Substitutions in a minibinder against a helix-hairpin-helix protein

The target is a helix-hairpin-helix protein, or possibly one domain of it: MRIFRSSFLAVALSLMLPLSMPAQMASSTKPAAAAAAATDKIDINSATPDQMKAIPGIGDAYAKRIVDGRPYTAKNQLVSRGILPQGVYDKIKDQVIATKPKK

The starting design was this 84-residue minibinder: SPESMRRLRSLLKGLSKKDLNKAVREARAEMLRSSDSKVRDAGDDLEHAEFDKPDEVMDFLRGVPPEARGAVVDVFIAKAKALS

The two are predicted to dock like this:
Amino acid sequence: MRIFRSSFLAVALSLMLPLSMPAQMASSTKPAAAAAAATDKIDINSATPDQMKAIPGIGDAYAKRIVDGRPYTAKNQLVSRGILPQGVYDKIKDQVIATKPKK
Amino acid sequence: SPESMRRLRSLLKGLSKKDLNKAVREARAEMLRSSDSKVRDAGDDLEHAEFDKPDEVMDFLRGVPPEARGAVVDVFIAKAKALS
Repeated sequence: MRIFRSSFLAVALSLMLPLSMPAQMASSTKPAAAAAAATDKIDINSATPDQMKAIPGIGDAYAKRIVDGRPYTAKNQLVSRGILPQGVYDKIKDQVIATKPKK
Repeated sequence: SPESMRRLRSLLKGLSKKDLNKAVREARAEMLRSSDSKVRDAGDDLEHAEFDKPDEVMDFLRGVPPEARGAVVDVFIAKAKALS
């Protein structure tokens, strides 16, 4: 059957743009927006530098410093070890966790 | 205080890894109920934290602001004593 009834499905892509998944919540926004359950936080012990750079305020240099200072047992070590300034940490602390990687 | 820190380290050295982390979880829970926002912030910093040895807990405490550190250390001492 040449059914453009399925056109409803195709049109859903364009008409449901803002409602369904307009940006697919590009993985870069998911940690910040946490539309999901509150645990889409970035693990500073295992996240890639690219994932960490998605956090506002974390650039190439800070991402490298975070990787180089692993492992972390608590996320406030980013400040106590001088990895990040306090002001940067205060902005990002709700977007990160520190869990021991199992490797 | 240096004495409280040494006492806490001694208590934590007497705990198994499992009990060490249990003490930390119980301390976090109490810290999150504190009326002091800096103590609550320290509790938030422990989210999902796991510790392999007492010195890692001591390192965390060095990162707590000095004005809240005494209160945090006292909570940890109480929880460590309950498990030792």

All structures and binding effects here are predictions, not measurements, and they may be mistaken.

The first design carried E47V, and its predicted affinity was lower than that of the starting sequence, which served as the reference, meaning the best design so far. E47 sat in a binder loop and formed a salt bridge with target K41. Valine is short and uncharged, so it cannot pair with a lysine, and the variant could not be placed on the target with confidence.

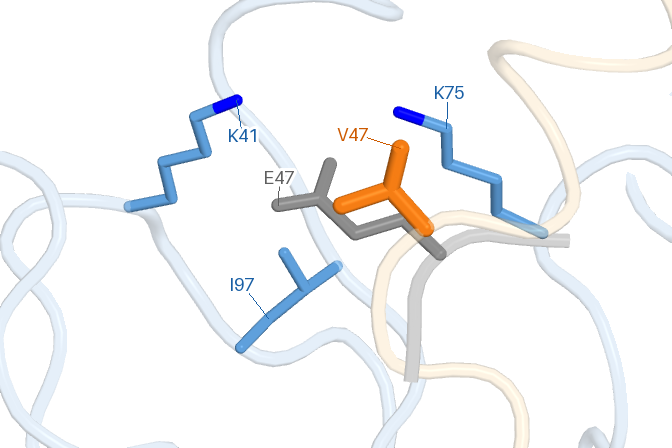
E47V near target K41, K75 and I97, with the old side chain in gray, the new one in orange and target residues in blue. Throughout, dashed lines are the polar contacts of just the one model drawn; the text goes by what most predictions agree on, which may be fewer bonds.

E47K, at the same position, also ranked worse. Lysine kept a long side chain but put a positive charge where the glutamate had met target K41. The binding mode was again uncertain, so repulsion between the lysines is a plausible explanation rather than a modelled contact.

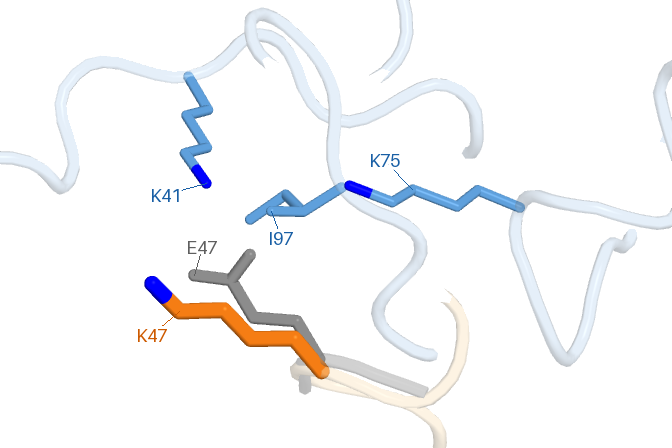
E47K laid onto the earlier design's pose, with target K41, K75 and I97.

The pair D44Q+E56Q underperformed in silico. D44, in the binder's third helix, had only grazed target K75, whereas E56, in the fourth, had rested against target T73 and formed a salt bridge with K100. Both substitutions exchanged an acid for a neutral amide, and no reliable complex emerged. E56 had more to lose, but this design could not separate the two effects.

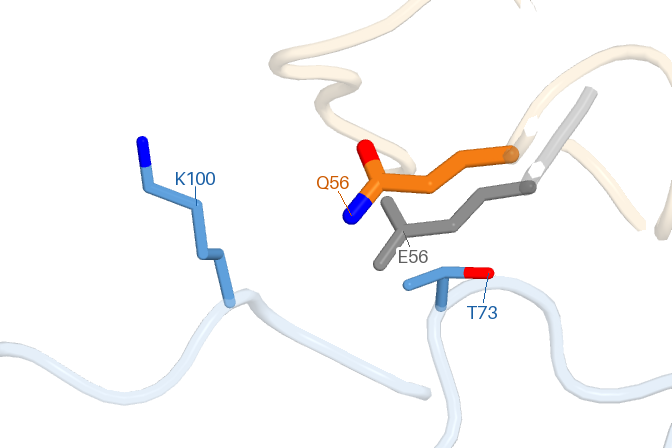
E56Q with target T73 and K100.

With D52F, predicted affinity decreased. The binder's loop aspartate had been another salt-bridge partner for target K100. An aromatic ring offers no negative charge to replace it, which may be why the model found no convincing way to dock this variant.

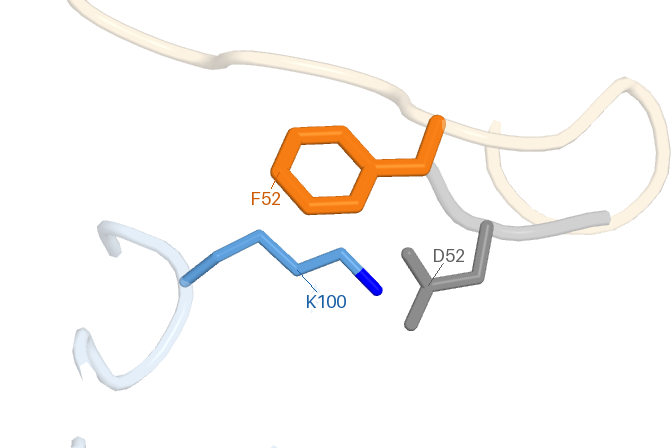
D52F with target K100.

H48G ranked far better and became the reference. The loop histidine had lain against target I97, while the glycine made only glancing contact with I97, A98 and T99. Next door, binder E47 now settled against target K41. Glycine has no side chain and allows backbone angles that other residues resist, so it may have let the loop fit the target more closely.

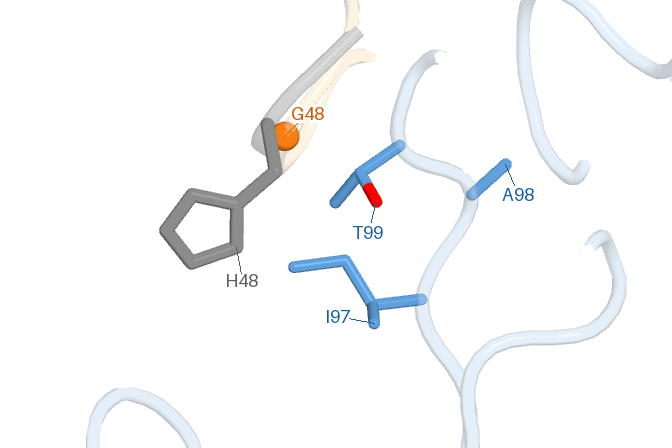
H48G with target I97, A98 and T99.

On this new background, E47V was expected to reduce affinity sharply. In the reference, the glutamate lay against target K41 and I97 and formed salt bridges with K41 and K75. Valine kept only the contact with I97. Nonpolar contact alone apparently could not make up for losing a carboxylate between the target's lysines.

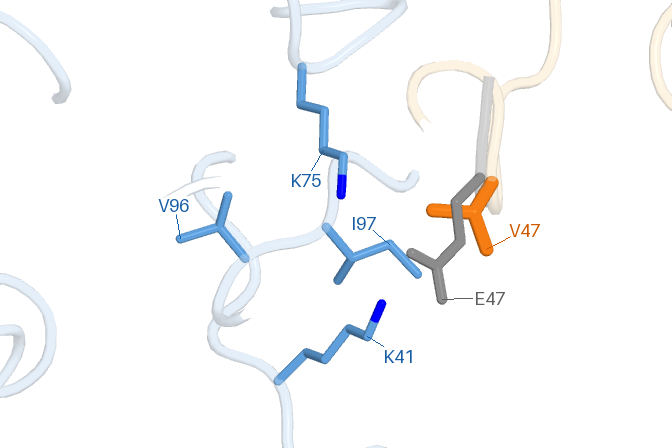
E47V with target K41, K75, V96 and I97.

Predicted affinity was much lower for D45L. The aspartate, in the binder's third helix, had nestled against target N76 and Y89 and made a hydrogen bond to the tyrosine. Leucine branches in a similar way but is bulkier and cannot hydrogen bond through its side chain. The resulting complex was too uncertain to read, although a poor fit to this polar spot seems likely.

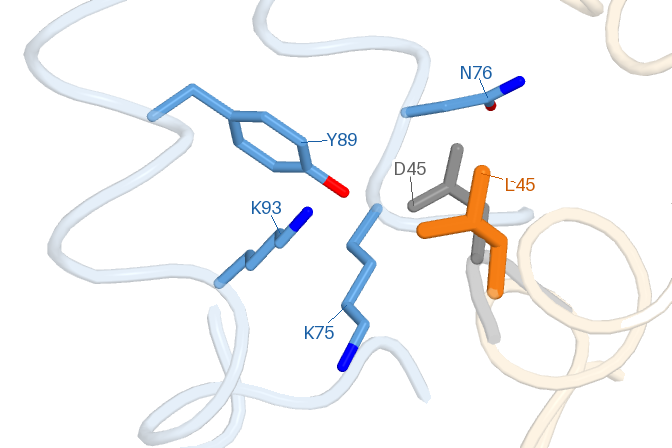
D45L with target K75, N76, Y89 and K93.

D52R ranked worse than the reference. The salt bridge to target K100 disappeared, and the arginine merely brushed K100, P101 and K102. Taken with the phenylalanine result, this suggested that the position benefits from an acid facing the target's lysine-rich tail.

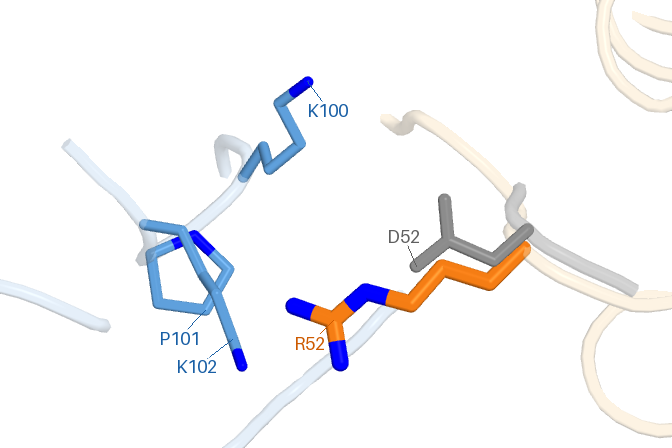
D52R with target K100, P101 and K102.

E47S underperformed by a wide margin in silico, and its placement on the target was unreliable. Serine is polar, but it has neither the charge to pair with target K41 and K75 nor the length to lie along I97. Valine, lysine and serine had now all fallen short of glutamate, pointing to a need for negative charge and probably reach.

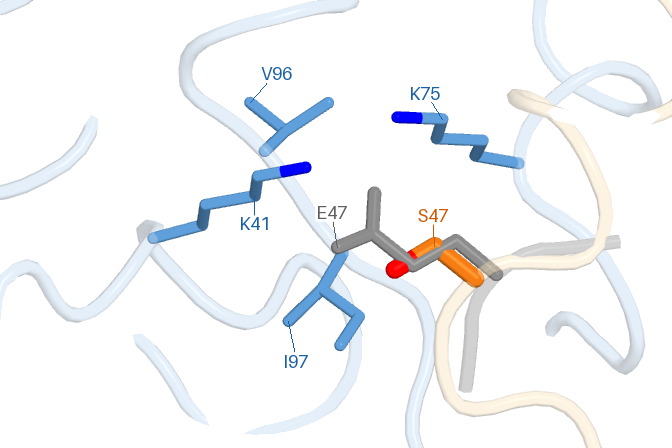
E47S with target K41, K75, V96 and I97.

D44Q on its own left predicted affinity about the same, and it was not kept. Aspartate and glutamine alike only skimmed target K75, so there was little to gain or lose. This made E56Q the likelier cause of the earlier pair's decline, although that pair was tested before G48 was in place.

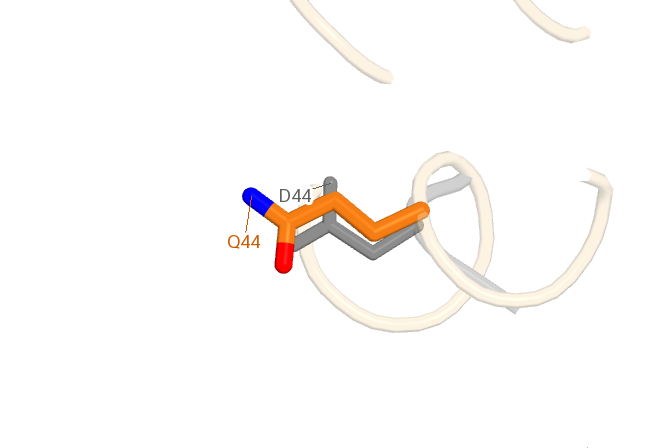
D44Q, with no target residue close enough to be drawn.

For E56H+F60Q, both in the binder's fourth helix, predicted affinity decreased steeply. H56 made no lasting contact with the target, giving up the glutamate's contact with T73 and its salt bridge to K100. Q60 made a hydrogen bond to target N76, where the phenylalanine ring had rested. Elsewhere, binder A49 met target A74, and binder K17 came near the like charge of target K100. The new contacts did not appear to offset the losses, but the blame could not be divided between the substitutions.

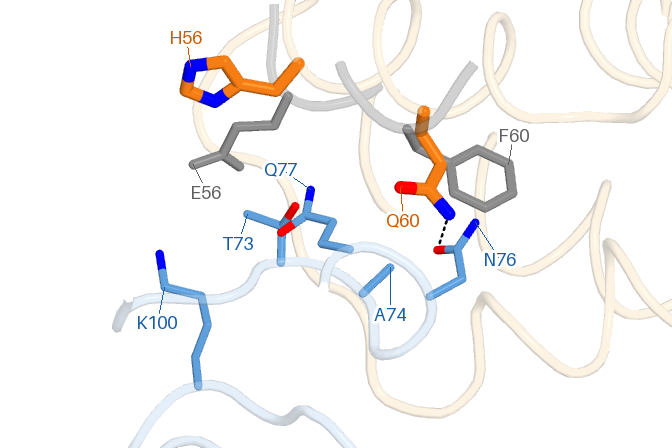
E56H+F60Q with target T73, A74, N76, Q77 and K100.

D45A+E56M was expected to reduce affinity. A45 still touched target N76 and made a backbone hydrogen bond with the backbone of K75, but it lost Y89. M56 stayed against target T73 without the salt bridge to K100. Binder E47 also lost its bridge to target K75, while binder E50 and the positively charged K17 both approached target K100. Each substitution preserved some packing while removing a polar interaction, so either could have contributed.

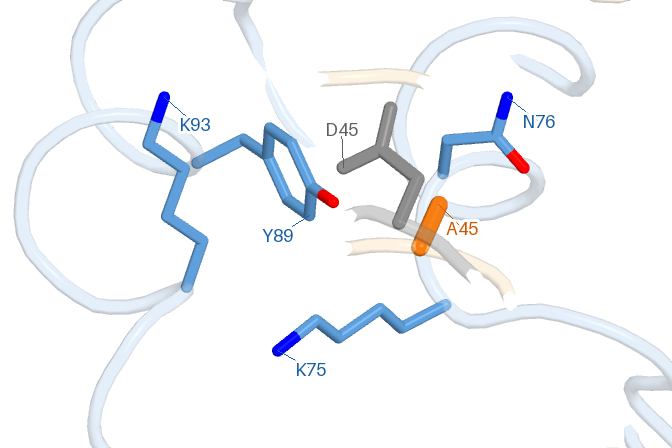
D45A with target K75, N76, Y89 and K93.

D45E ranked far worse, and the model could not settle on a binding mode. Glutamate keeps the charge of aspartate and adds just one methylene group. Charge alone was therefore not enough at this position, and the fit against target N76 and Y89 probably depended on a short side chain holding its carboxylate at the right distance.

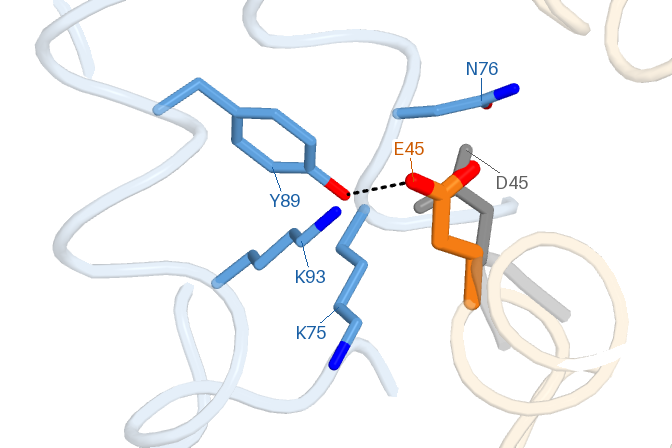
D45E with target K75, N76, Y89 and K93.

D59E increased predicted affinity and was carried forward in the reference alongside G48. The aspartate, in the binder's fourth helix, had hardly reached target Q77. Glutamate lay against Q77, made a hydrogen bond to it and formed a salt bridge with target R81. The same lengthening that was disfavored at position 45 seemed here to close a gap.

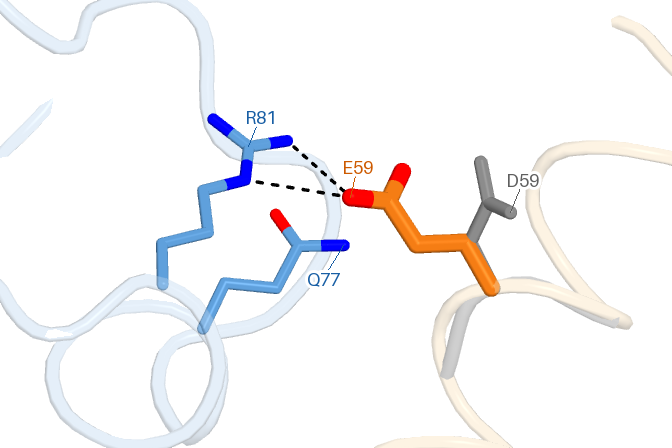
D59E with target Q77 and R81.

D44E ranked about level with the reference and was set aside. The longer acid still made only fleeting contact with target K75, so its extra reach had found no new partner.

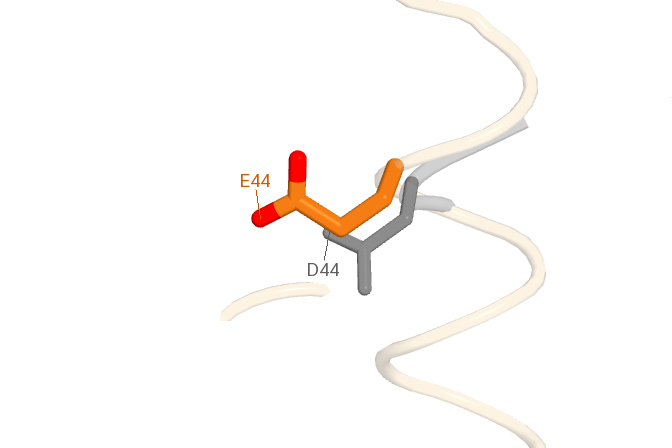
D44E, with no target residue close enough to be drawn.

G48H, which restored the original histidine, gave a much lower predicted affinity. The histidine only grazed target A98, and binder E47 lost its packing against target K41 and I97 as well as its salt bridge to K75. This supported the idea that glycine helps indirectly, by letting its neighbor sit well.

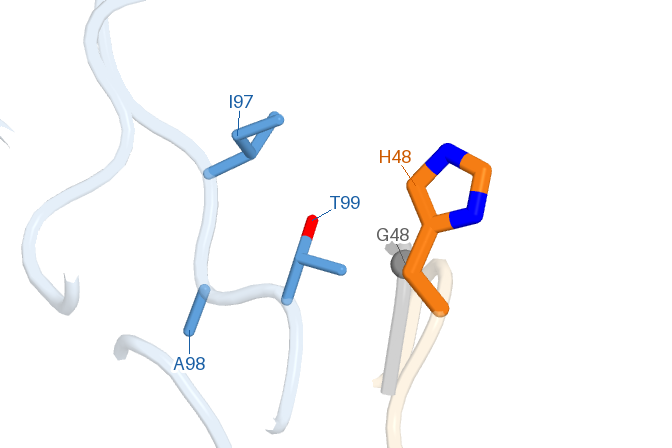
G48H with target I97, A98 and T99.

D41Y+D44E outperformed the reference in silico and replaced it. In the binder's third helix, D41 had formed a salt bridge with target K93. Y41 instead lay against that lysine, made a backbone hydrogen bond with it and also hydrogen bonded to target D90. Binder E44 and D45 both picked up salt bridges to K93, although E44 came close to the like charge of target D94. Since D44E alone had made no real difference, the gain probably required the tyrosine, perhaps working with the acids that took over the charge pairing. D41Y was not tested alone.

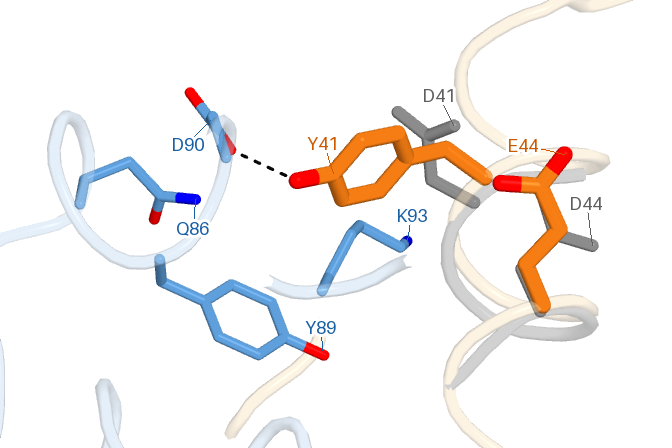
D41Y+D44E with target Q86, Y89, D90 and K93.

With A78E, predicted affinity was essentially unchanged, and the reference stayed as it was. Neither alanine nor glutamate at this position in the binder's fifth helix kept up any contact with the target. An added acid seemed to offer little without a partner nearby.

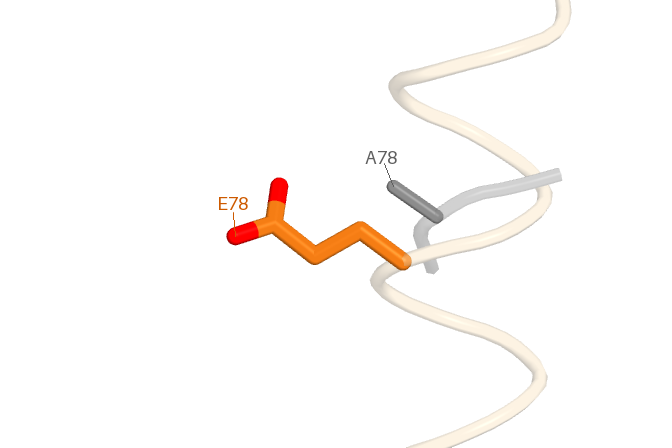
A78E, with no target residue close enough to be drawn.

The best design overall carried D41Y+D44E+H48G+D59E, ranked far better than the start and had a confidently predicted interface: SPESMRRLRSLLKGLSKKDLNKAVREARAEMLRSSDSKVRYAGEDLEGAEFDKPDEVMEFLRGVPPEARGAVVDVFIAKAKALS

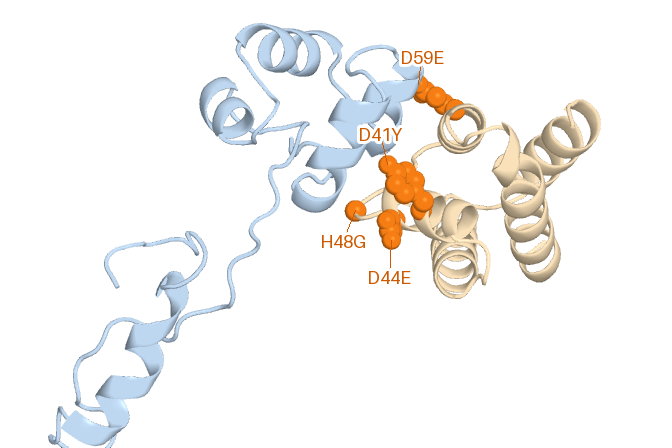
The whole final complex, with the target in pale blue, the binder in pale orange and side chains that differ from the start as orange spheres.

For this target, the predictions favor a binder that places acids precisely against its basic residues. In the loop, they favor glutamate at 47 for target K41, K75 and I97, glycine at 48 beside it, and aspartate at 52 for target K100. In the third helix, they favor a short aspartate at 45 for target N76, Y89 and K93, with Y41 and E44 together engaging the patch around K93. In the fourth helix, glutamate at 59 has the length to reach target Q77 and R81. E56 and F60 also look worth keeping, for target T73 and K100 and for N76 respectively, although they were changed only in paired substitutions. Binder F51 rested against target T73 but was never varied.

The predictions argue against neutral or positive side chains at 47 and 52, histidine at 48, and larger residues at 45, even one with the same charge. They give no reason to add an acid where the target offers nothing to pair with it.